Scientist: The target is a nuclear pore complex subunit from Cytophagales, possibly just one domain of it: MYTAKGTESSPEIHLDFQKGLFRISGKSIPENPWEVYQPILDHLAEYQKAPISDTILEIELEFFNTSSSKMLLDIINELEKIHAANKSNVLIKWMYNDEDMMEVGEDFKYLLSVPFELINVS

The starting nanobody, numbered sequentially along its chain, is: QVQLVESGGGLVQPGRSLRLSCAASGYRLRLFETAWYRQAPGKQRELVASIRMRDITNYADSVKGRFTISRDNGKNTVYLQMNSLKPEDTAVYYCNVVEDDYWGQGTQVTVSS

Predicted complex (target, then binder):
């Protein structure tokens, strides 16, 4: 299990590899997005070797910057590869509480072919 | 396939305006930083303006107050409104997605009497 505590500029992260439950939440405007997100990519490189049968990534971000967008896309693309290889049933849950974040979620969904649900949590 | 197509360049007199467009396909410009660069003959390519999520913008000092970058998310298009054009604005203007280094083919802007 990998965890990171959220701050005013970086998200809270929980990766439960035994349950296949991954969560990224809070705010993401870090000065160095690589330091925040690269550990997730590193763990996914190991997870993809023997993933659990069902994998869920929950994303609930209040706001984030463009460099975080790129890292999020890279993370979801790695999960999409696992899904496409039939190694795990992957679902992305995009949780939003306003119209701007809903539209951002729609943009991510447009770019991806992995199962991707938009969930209003207002 | 990501494609960026610039348009709207041309020959104009000093003091006039042009509006450049950068239309994208296979990409969602709202998620990332889009920039306009320009390159005059014999010069290095230079940043003109950029726009990020939540419409956060940045401008080169030489164009601040005269140029405005904007985005239409519904059309997946970024614009550069160029007012009060000067001969020194003459260049090929390029649209660029900063994070993935995608470039368009460029559009020529010539400001001359």
């Amino acid at each position: 299990m990998y965890t990171a505590k959220g701050t005013e500029s970086s998200p809270e992260i929980h990766l439960d590899f035994q349950k296949g439950l991954f969560r990224i939440s809070g705010k993401s405007i870090p000065e160095n997005p690589w330091e925040v997100y690269q550990p997730i990519l590193d763990h996914l490189a190991e997870y993809q070797k023997a993933p659990i049968s069902d994998t869920i990534l929950e994303i609930e971000l209040e706001f984030f910057n463009t460099s975080s967008s790129k890292m999020l896309l890279d993370i979801i693309n790695e999960l999409e590869k696992i899904h496409a290889a039939n190694k795990s049933n992957v679902l992305i849950k995009w949780m939003y509480n306003d119209e701007d974040m809903m539209e951002v979620g729609e943009d991510f969904k447009y770019l991806l072919s992995v199962p991707f649900e938009l969930i209003n949590v207002s | 396939q990501v494609q960026l197509v610039e348009s709207g360049g041309g020959l104009v007199q000093p003091g006039r305006s042009l509006r450049l467009s950068c239309a994208a396909s296979g990409y969602r410009l709202r998620l990332f930083e889009t920039a306009w660069y320009r390159q005059a003959p014999g010069k290095q390519r230079e940043l003109v303006a950029s726009i990020r999520m939540r419409d956060i913008t940045n401008y080169a000092d030489s164009v601040k107050g005269r140029f405005t970058i904007s985005r239409d998310n519904g059309k997946n298009t970024v614009y550069l409104q160029m007012n009060s054009l000067k001969p020194e604005d003459t260049a090929v203007y390029y649209c660029n997605v900063v994070e993935d280094d995608y470039w368009g083919q460029g559009t020529q802007v010539t400001v001359s009497s």

Colleague: All structures and binding effects here come from computational prediction, not laboratory measurement.

Scientist: The binder's Leu31, in CDR1, lies against the target's Asp107 and Phe108, and its backbone hydrogen-bonds to Ser69. Does L31S increase predicted binding, decrease it or leave it unchanged?

Colleague: It decreases sharply, and the mutant has no reliable placement on the target. Small, polar serine probably cannot replace leucine's hydrophobic contact with Phe108.

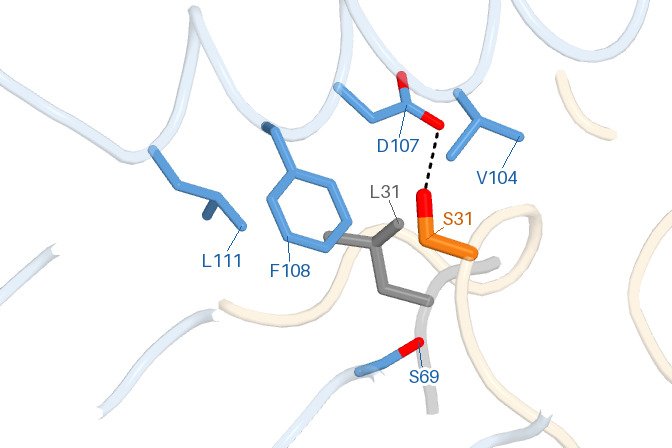
L31S near the target's Ser69, Asp107 and Phe108, with the old side chain gray, the new one orange and target residues blue. Only one of the repeated predictions is pictured each time, with dashes for its possible hydrogen bonds; some don't hold up in repeat predictions, and the text doesn't count them.

Scientist: The binder's Arg28, also in CDR1, forms a salt bridge with the target's Asp107 and rests against Tyr110 and Leu111. Is binding lost with R28N?

Colleague: Yes, predicted binding declines steeply, leaving the complex uncertain. Asparagine is shorter and neutral, so the likely cost is both the charge pairing and the reach.

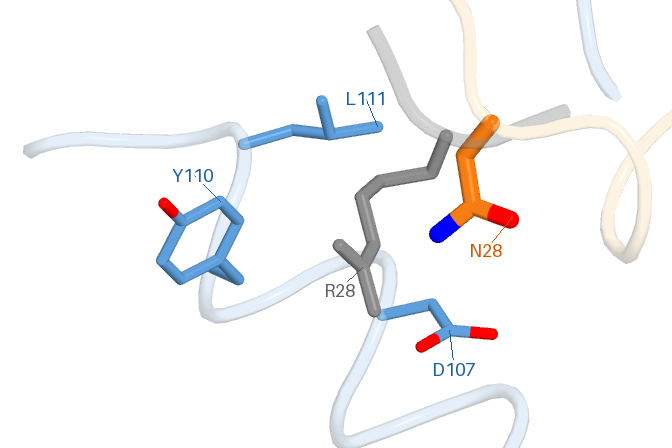
R28N beside the target's Asp107, Tyr110 and Leu111.

Scientist: In CDR3, the binder's Asp100 contacts the target's Lys70 and makes a salt bridge to it. Following D100F, how does the binder compare with the running best?

Colleague: It is predicted to bind better, and becomes the running best. Phe100 keeps contact with Lys70 without the salt bridge, while the binder's Arg28 loses touch with Leu111. Lysine has a long hydrocarbon stem, and covering it with a ring may be worth more than an exposed charge pair.

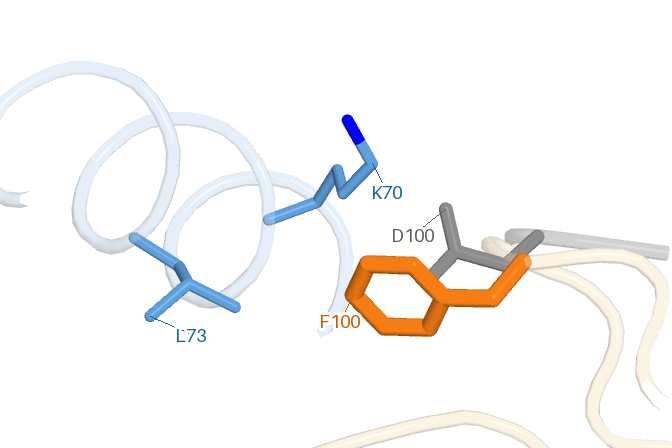
D100F with the target's Lys70 and Leu73.

Scientist: With Phe100 in place, the binder's Arg54, in CDR2, leans on the target's Phe63. Does the R54I mutant lose or gain affinity?

Colleague: It loses a great deal of predicted affinity. Ile54 finds no lasting contact, and the target's Thr66 trades a hydrogen bond with the binder's Met53 backbone for one with Glu99. Short, branched isoleucine may be unable to reach Phe63.

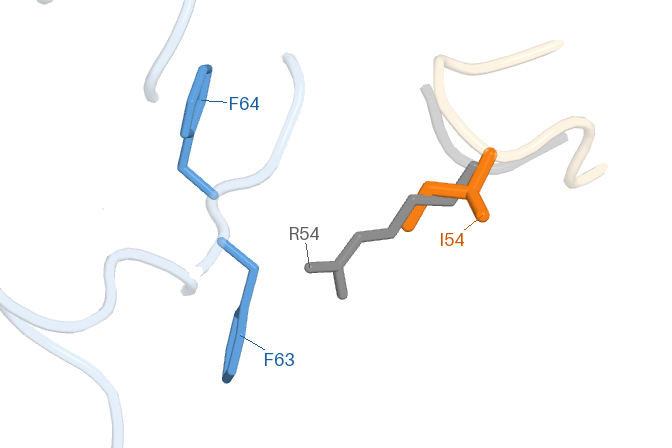
R54I near the target's Phe63 and Phe64.

Scientist: The binder's Glu99, in CDR3, sits against the target's Lys70. What happens to binding with E99M?

Colleague: It is expected to go far down, and no dependable binding arrangement emerges. Methionine offers similar length without the charge, which suggests the acidic group matters.

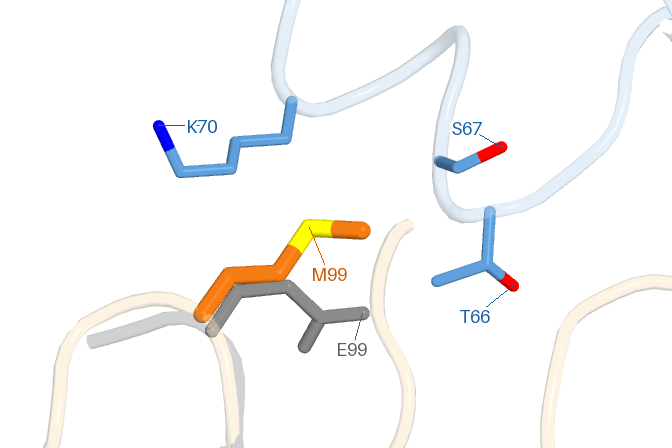
E99M near the target's Thr66, Ser67 and Lys70.

Scientist: The binder's Arg30, in CDR1, touches the target's Glu103 and forms salt bridges with it and Asp107. How would you classify the effect of R30G?

Colleague: As a large predicted decrease, with the binder's position unresolved. Glycine removes the positive charge facing this acidic stretch of helix and may also loosen the loop.

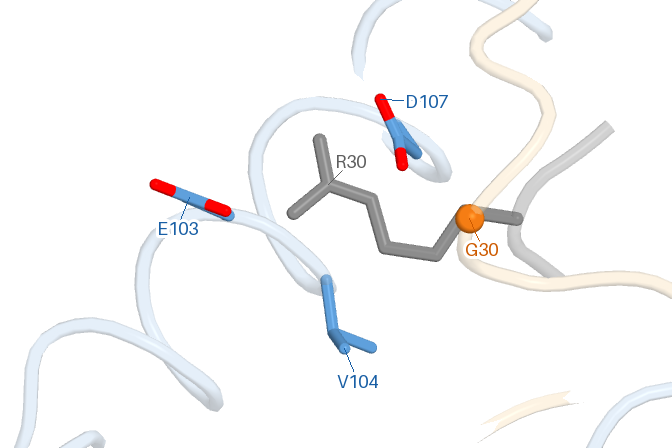
R30G opposite the target's Glu103, Val104 and Asp107.

Scientist: Back to the binder's Glu99, against the target's Lys70. Is binding lost with E99A?

Colleague: Yes, heavily, in the prediction. Ala99 still touches Lys70, so contact alone seems insufficient. Both replacements lack the carboxylate, which may complement the lysine's charge or interact with the target's Thr66, its hydrogen-bond partner in the starting design.

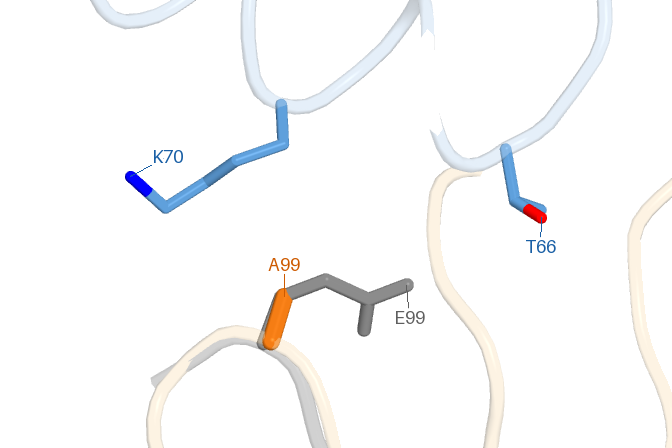
E99A with the target's Thr66 and Lys70.

Scientist: The binder's Arg54 meets the target's Phe63. How does R54Y compare with the running best?

Colleague: It is modelled to bind comparably and isn't kept. Tyr54 holds the Phe63 contact and adds a hydrogen bond to the target's Phe64 backbone, but the binder's Met53 no longer nestles against Thr66. The gain and loss may cancel.

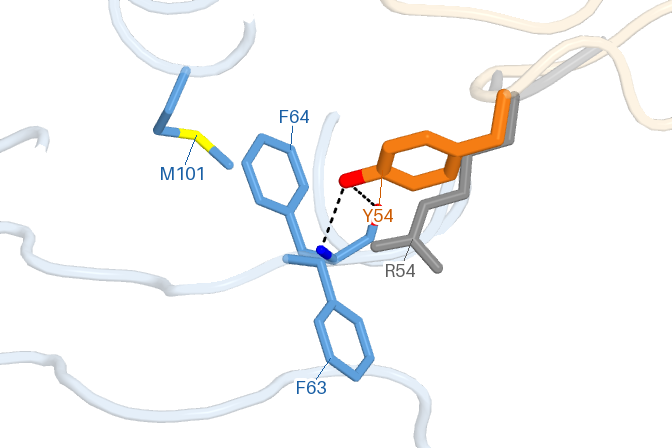
R54Y with the target's Phe63, Phe64 and Met101.

Scientist: That Met53, in the binder's CDR2, lies against the target's Phe64 and Thr66, with a backbone hydrogen bond to Thr66. Does M53A gain or lose affinity?

Colleague: Predicted affinity drops substantially. Ala53 only grazes Thr66. Elsewhere, the binder's Arg28 gains contact with Leu111, Arg30 settles against Asp107 and Glu99 hydrogen-bonds to Thr66, but these apparently cannot make up for methionine's long, nonpolar side chain beside Phe64.

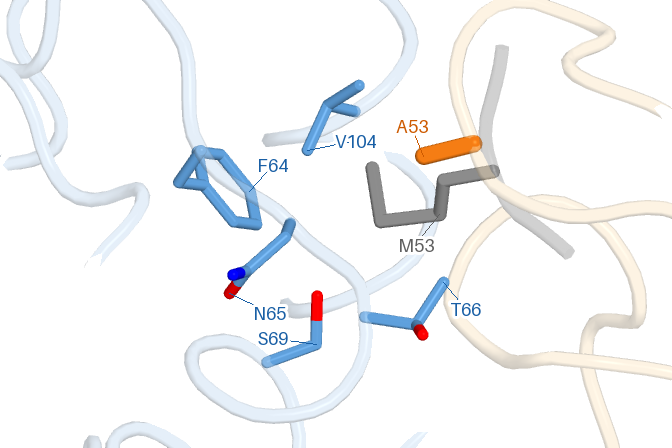
M53A near the target's Phe64, Thr66 and Val104.

Scientist: What happens with R54H, replacing the binder's arginine next to the target's Phe63?

Colleague: Predicted binding goes up, making this mutant, which retains Phe100, the running best. His54 contacts Phe63 and hydrogen-bonds to the Phe64 backbone. Tyrosine did both too, but histidine leaves the binder's Met53 contacts intact, perhaps because its smaller ring fits more easily.

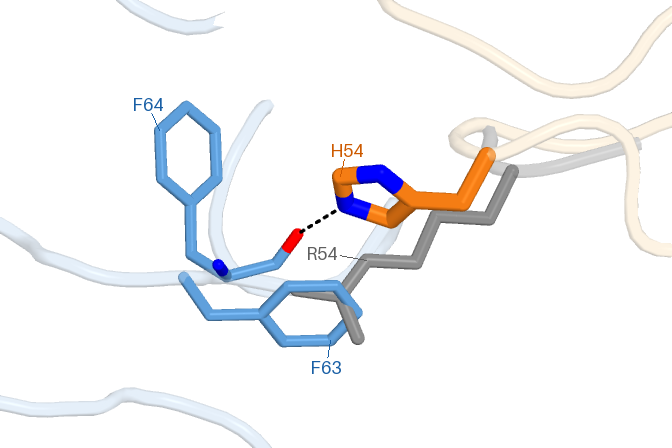
R54H with the target's Phe63 and Phe64.

Scientist: On that design, the binder's Leu31 still contacts the target's Ser69, Asp107 and Phe108. Does L31G increase binding, decrease it or leave it unchanged?

Colleague: The computed decrease is large. The binder shifts, and the Gly31 backbone hydrogen-bonds to Asp107 instead of Ser69. Its Arg30 gains interactions with Glu103, Glu106 and Asp107, but Arg28 loses its salt bridge and Phe32 leaves Ser69 and Lys70. Leucine's bulk seems to seat the whole loop.

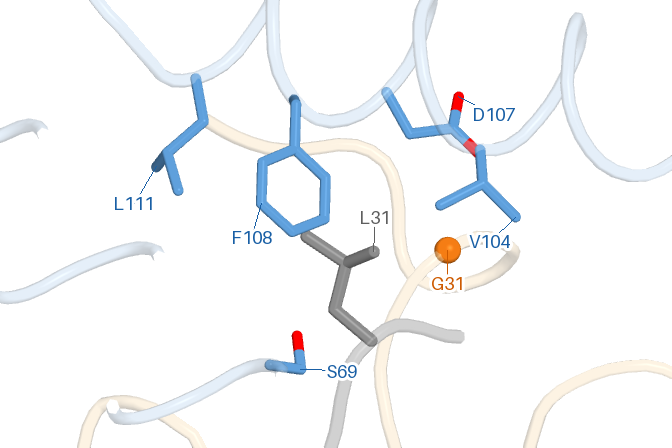
L31G near the target's Ser69, Asp107 and Phe108.

Scientist: The binder's Phe100 now touches the target's Leu73 as well as Lys70. Is binding lost with F100L?

Colleague: Yes, predicted binding declines. Leu100 keeps Lys70 but misses Leu73, so the larger ring is probably needed to span both.

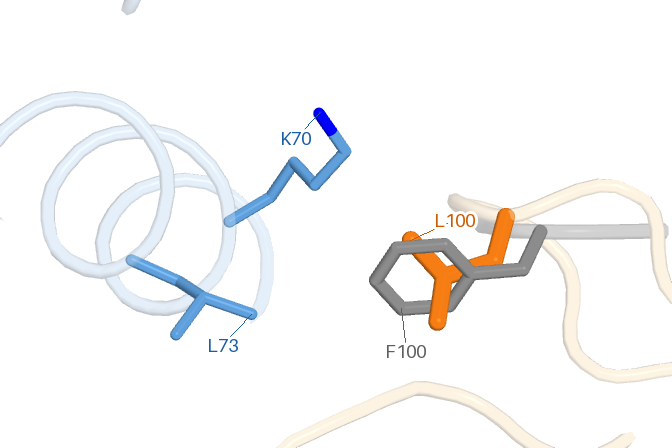
F100L with the target's Lys70 and Leu73.

Scientist: The binder's Phe32, in CDR1, covers the target's Ser69 and Lys70. Following F32P, how does it compare with the running best?

Colleague: It is predicted to bind much worse, with no convincing fit to the target. Proline removes the aromatic surface and constrains the backbone, and either could be responsible.

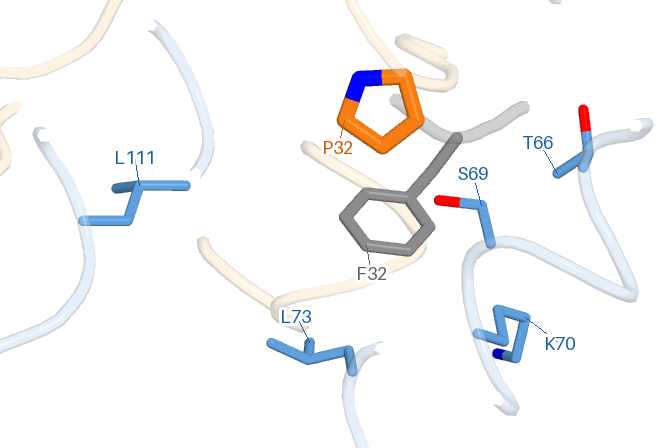
F32P near the target's Ser69, Lys70 and Leu73.

Scientist: Does L31H lose or gain affinity, given that the binder's leucine lies against the target's Asp107 and Phe108 and bonds through its backbone to Ser69?

Colleague: It loses much of its predicted affinity. The binder moves, placing His31 against the target's Asp100 and Val104, with a hydrogen bond to Glu103. The binder's Gln1, Val2 and Tyr27 pick up contacts, but Arg28 leaves Tyr110, and Arg30 loses its close contact with Glu103 and its bridge to Asp107. A polar ring seems ill suited to leucine's spot.

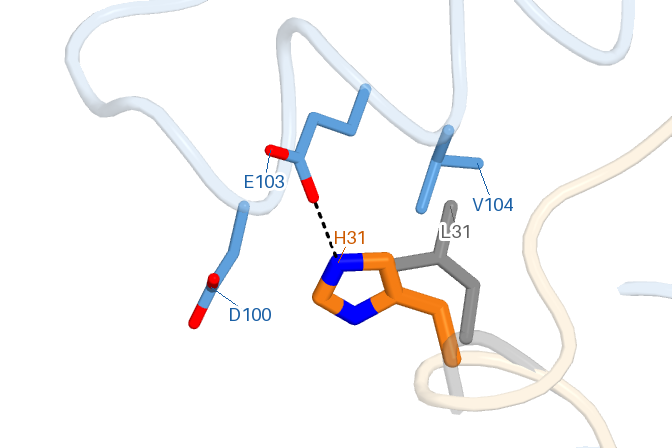
L31H with the target's Asp100, Glu103 and Val104, the old binder laid onto the new pose.

Scientist: And what happens with L31I, at that same spot by the target's Ser69, Asp107 and Phe108?

Colleague: Predicted binding stays about put, so leucine remains. Ile31 preserves those contacts and also touches the target's Val104. Together, the substitutions here suggest a need for a nonpolar side chain of about leucine's size.

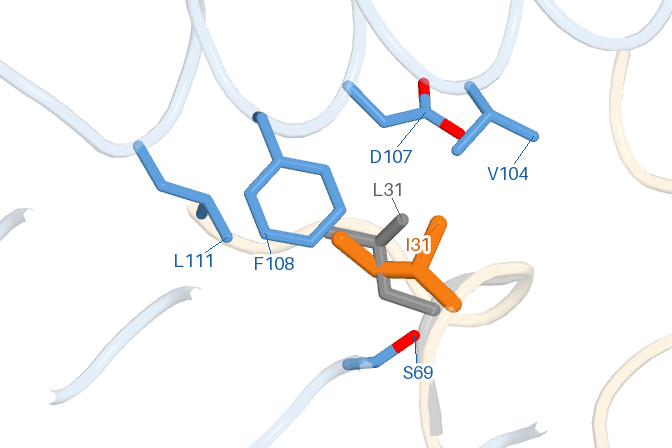
I31 replacing leucine in L31I, with the target's Ser69, Val104, Asp107 and Phe108.

Scientist: The binder's Arg28 currently rests against the target's Asp107 and Tyr110, forming a salt bridge with the former. How would you classify R28D?

Colleague: As a steep decrease in predicted binding, without a trustworthy docked position. Aspartate puts a negative charge near Asp107, probably turning attraction into repulsion.

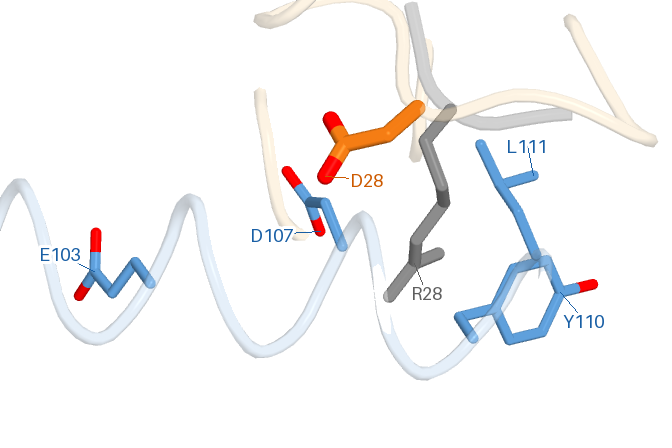
R28D near the target's Asp107, Tyr110 and Leu111, the mutant laid onto the earlier design's pose.

Scientist: Is binding lost if R28Y replaces that arginine beside the target's Asp107 and Tyr110?

Colleague: Yes, the modelled loss is severe, and the binder's placement is again uncertain. Tyrosine is large but neutral, so bulk apparently cannot stand in for the charge.

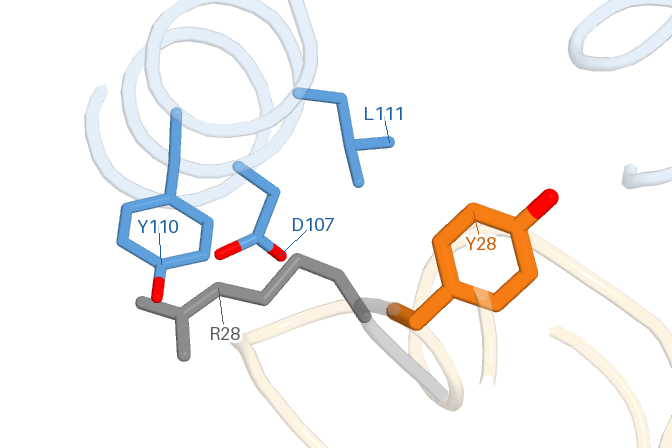
R28Y beside the target's Asp107, Tyr110 and Leu111.

Scientist: The binder's Glu33, in CDR1, only brushes the target's Thr66. How does E33D compare with the running best?

Colleague: It is predicted to bind worse. Asp33 sits against Thr66 and hydrogen-bonds to it, but the binder's Glu99 loses contact with Lys70. That loss may outweigh the new bond.

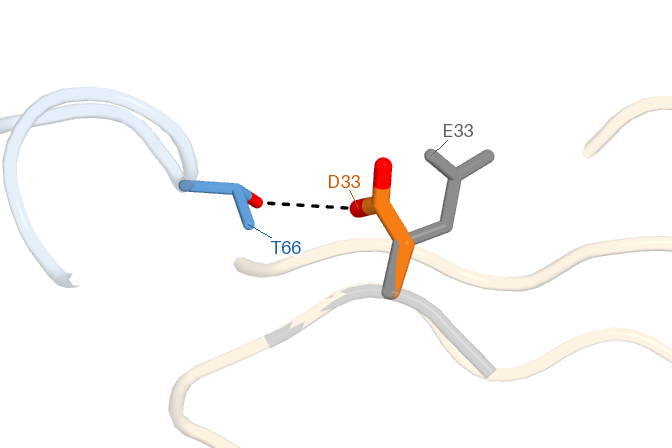
E33D with the target's Thr66.

Scientist: Does R28T lose or gain affinity, replacing the binder's arginine that touches the target's Tyr110 and pairs with Asp107?

Colleague: Predicted affinity falls a long way. Thr28 touches both residues but makes no salt bridge. Every replacement tried here lacks positive charge, which points to that charge as the key feature.

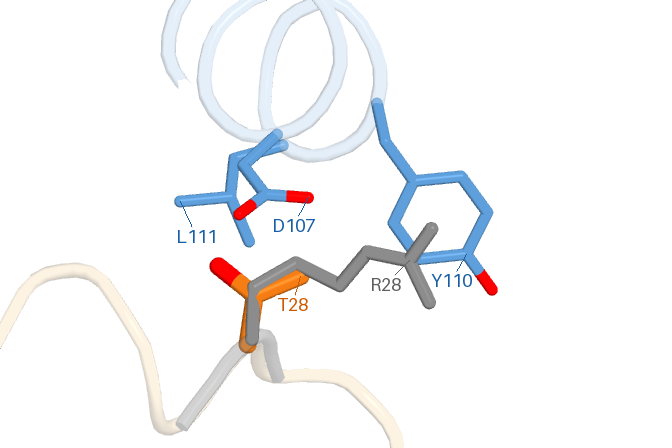
R28T with the target's Asp107, Tyr110 and Leu111.

Scientist: Which design is best overall?

Colleague: R54H+D100F, which is predicted to bind far better than the starting nanobody, with a confidently modelled interface. Its sequence is: QVQLVESGGGLVQPGRSLRLSCAASGYRLRLFETAWYRQAPGKQRELVASIRMHDITNYADSVKGRFTISRDNGKNTVYLQMNSLKPEDTAVYYCNVVEFDYWGQGTQVTVSS

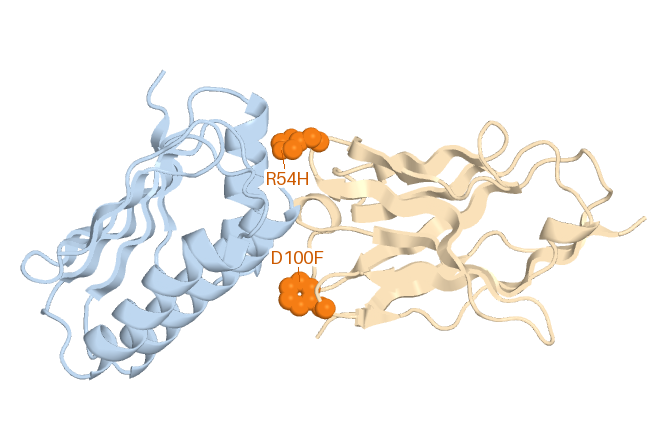
The whole final complex, with the target pale blue, the binder pale orange and the side chains that differ from the start as orange spheres.

Scientist: What does this target want from a binder?

Colleague: The predictions favor arginines at binder positions 28 and 30, facing the target's acidic Asp107 and Glu103. They favor leucine or isoleucine at 31 against Phe108, and retaining Phe32 over Ser69 and Lys70.

In CDR2, they favor a long, nonpolar methionine at 53 beside the target's Phe64, Thr66 and Val104. At 54, histidine does best, touching Phe63 and hydrogen-bonding to the Phe64 backbone. In CDR3, they favor glutamate at 99 near Lys70, and phenylalanine at 100 spanning Lys70 and Leu73.

They disfavor removing the charges at 28, 30 or 99, small or polar residues at 31, proline at 32, aspartate at 33, alanine at 53, isoleucine at 54 and leucine at 100. A new hydrogen bond is no sure gain when neighboring contacts are lost along the way.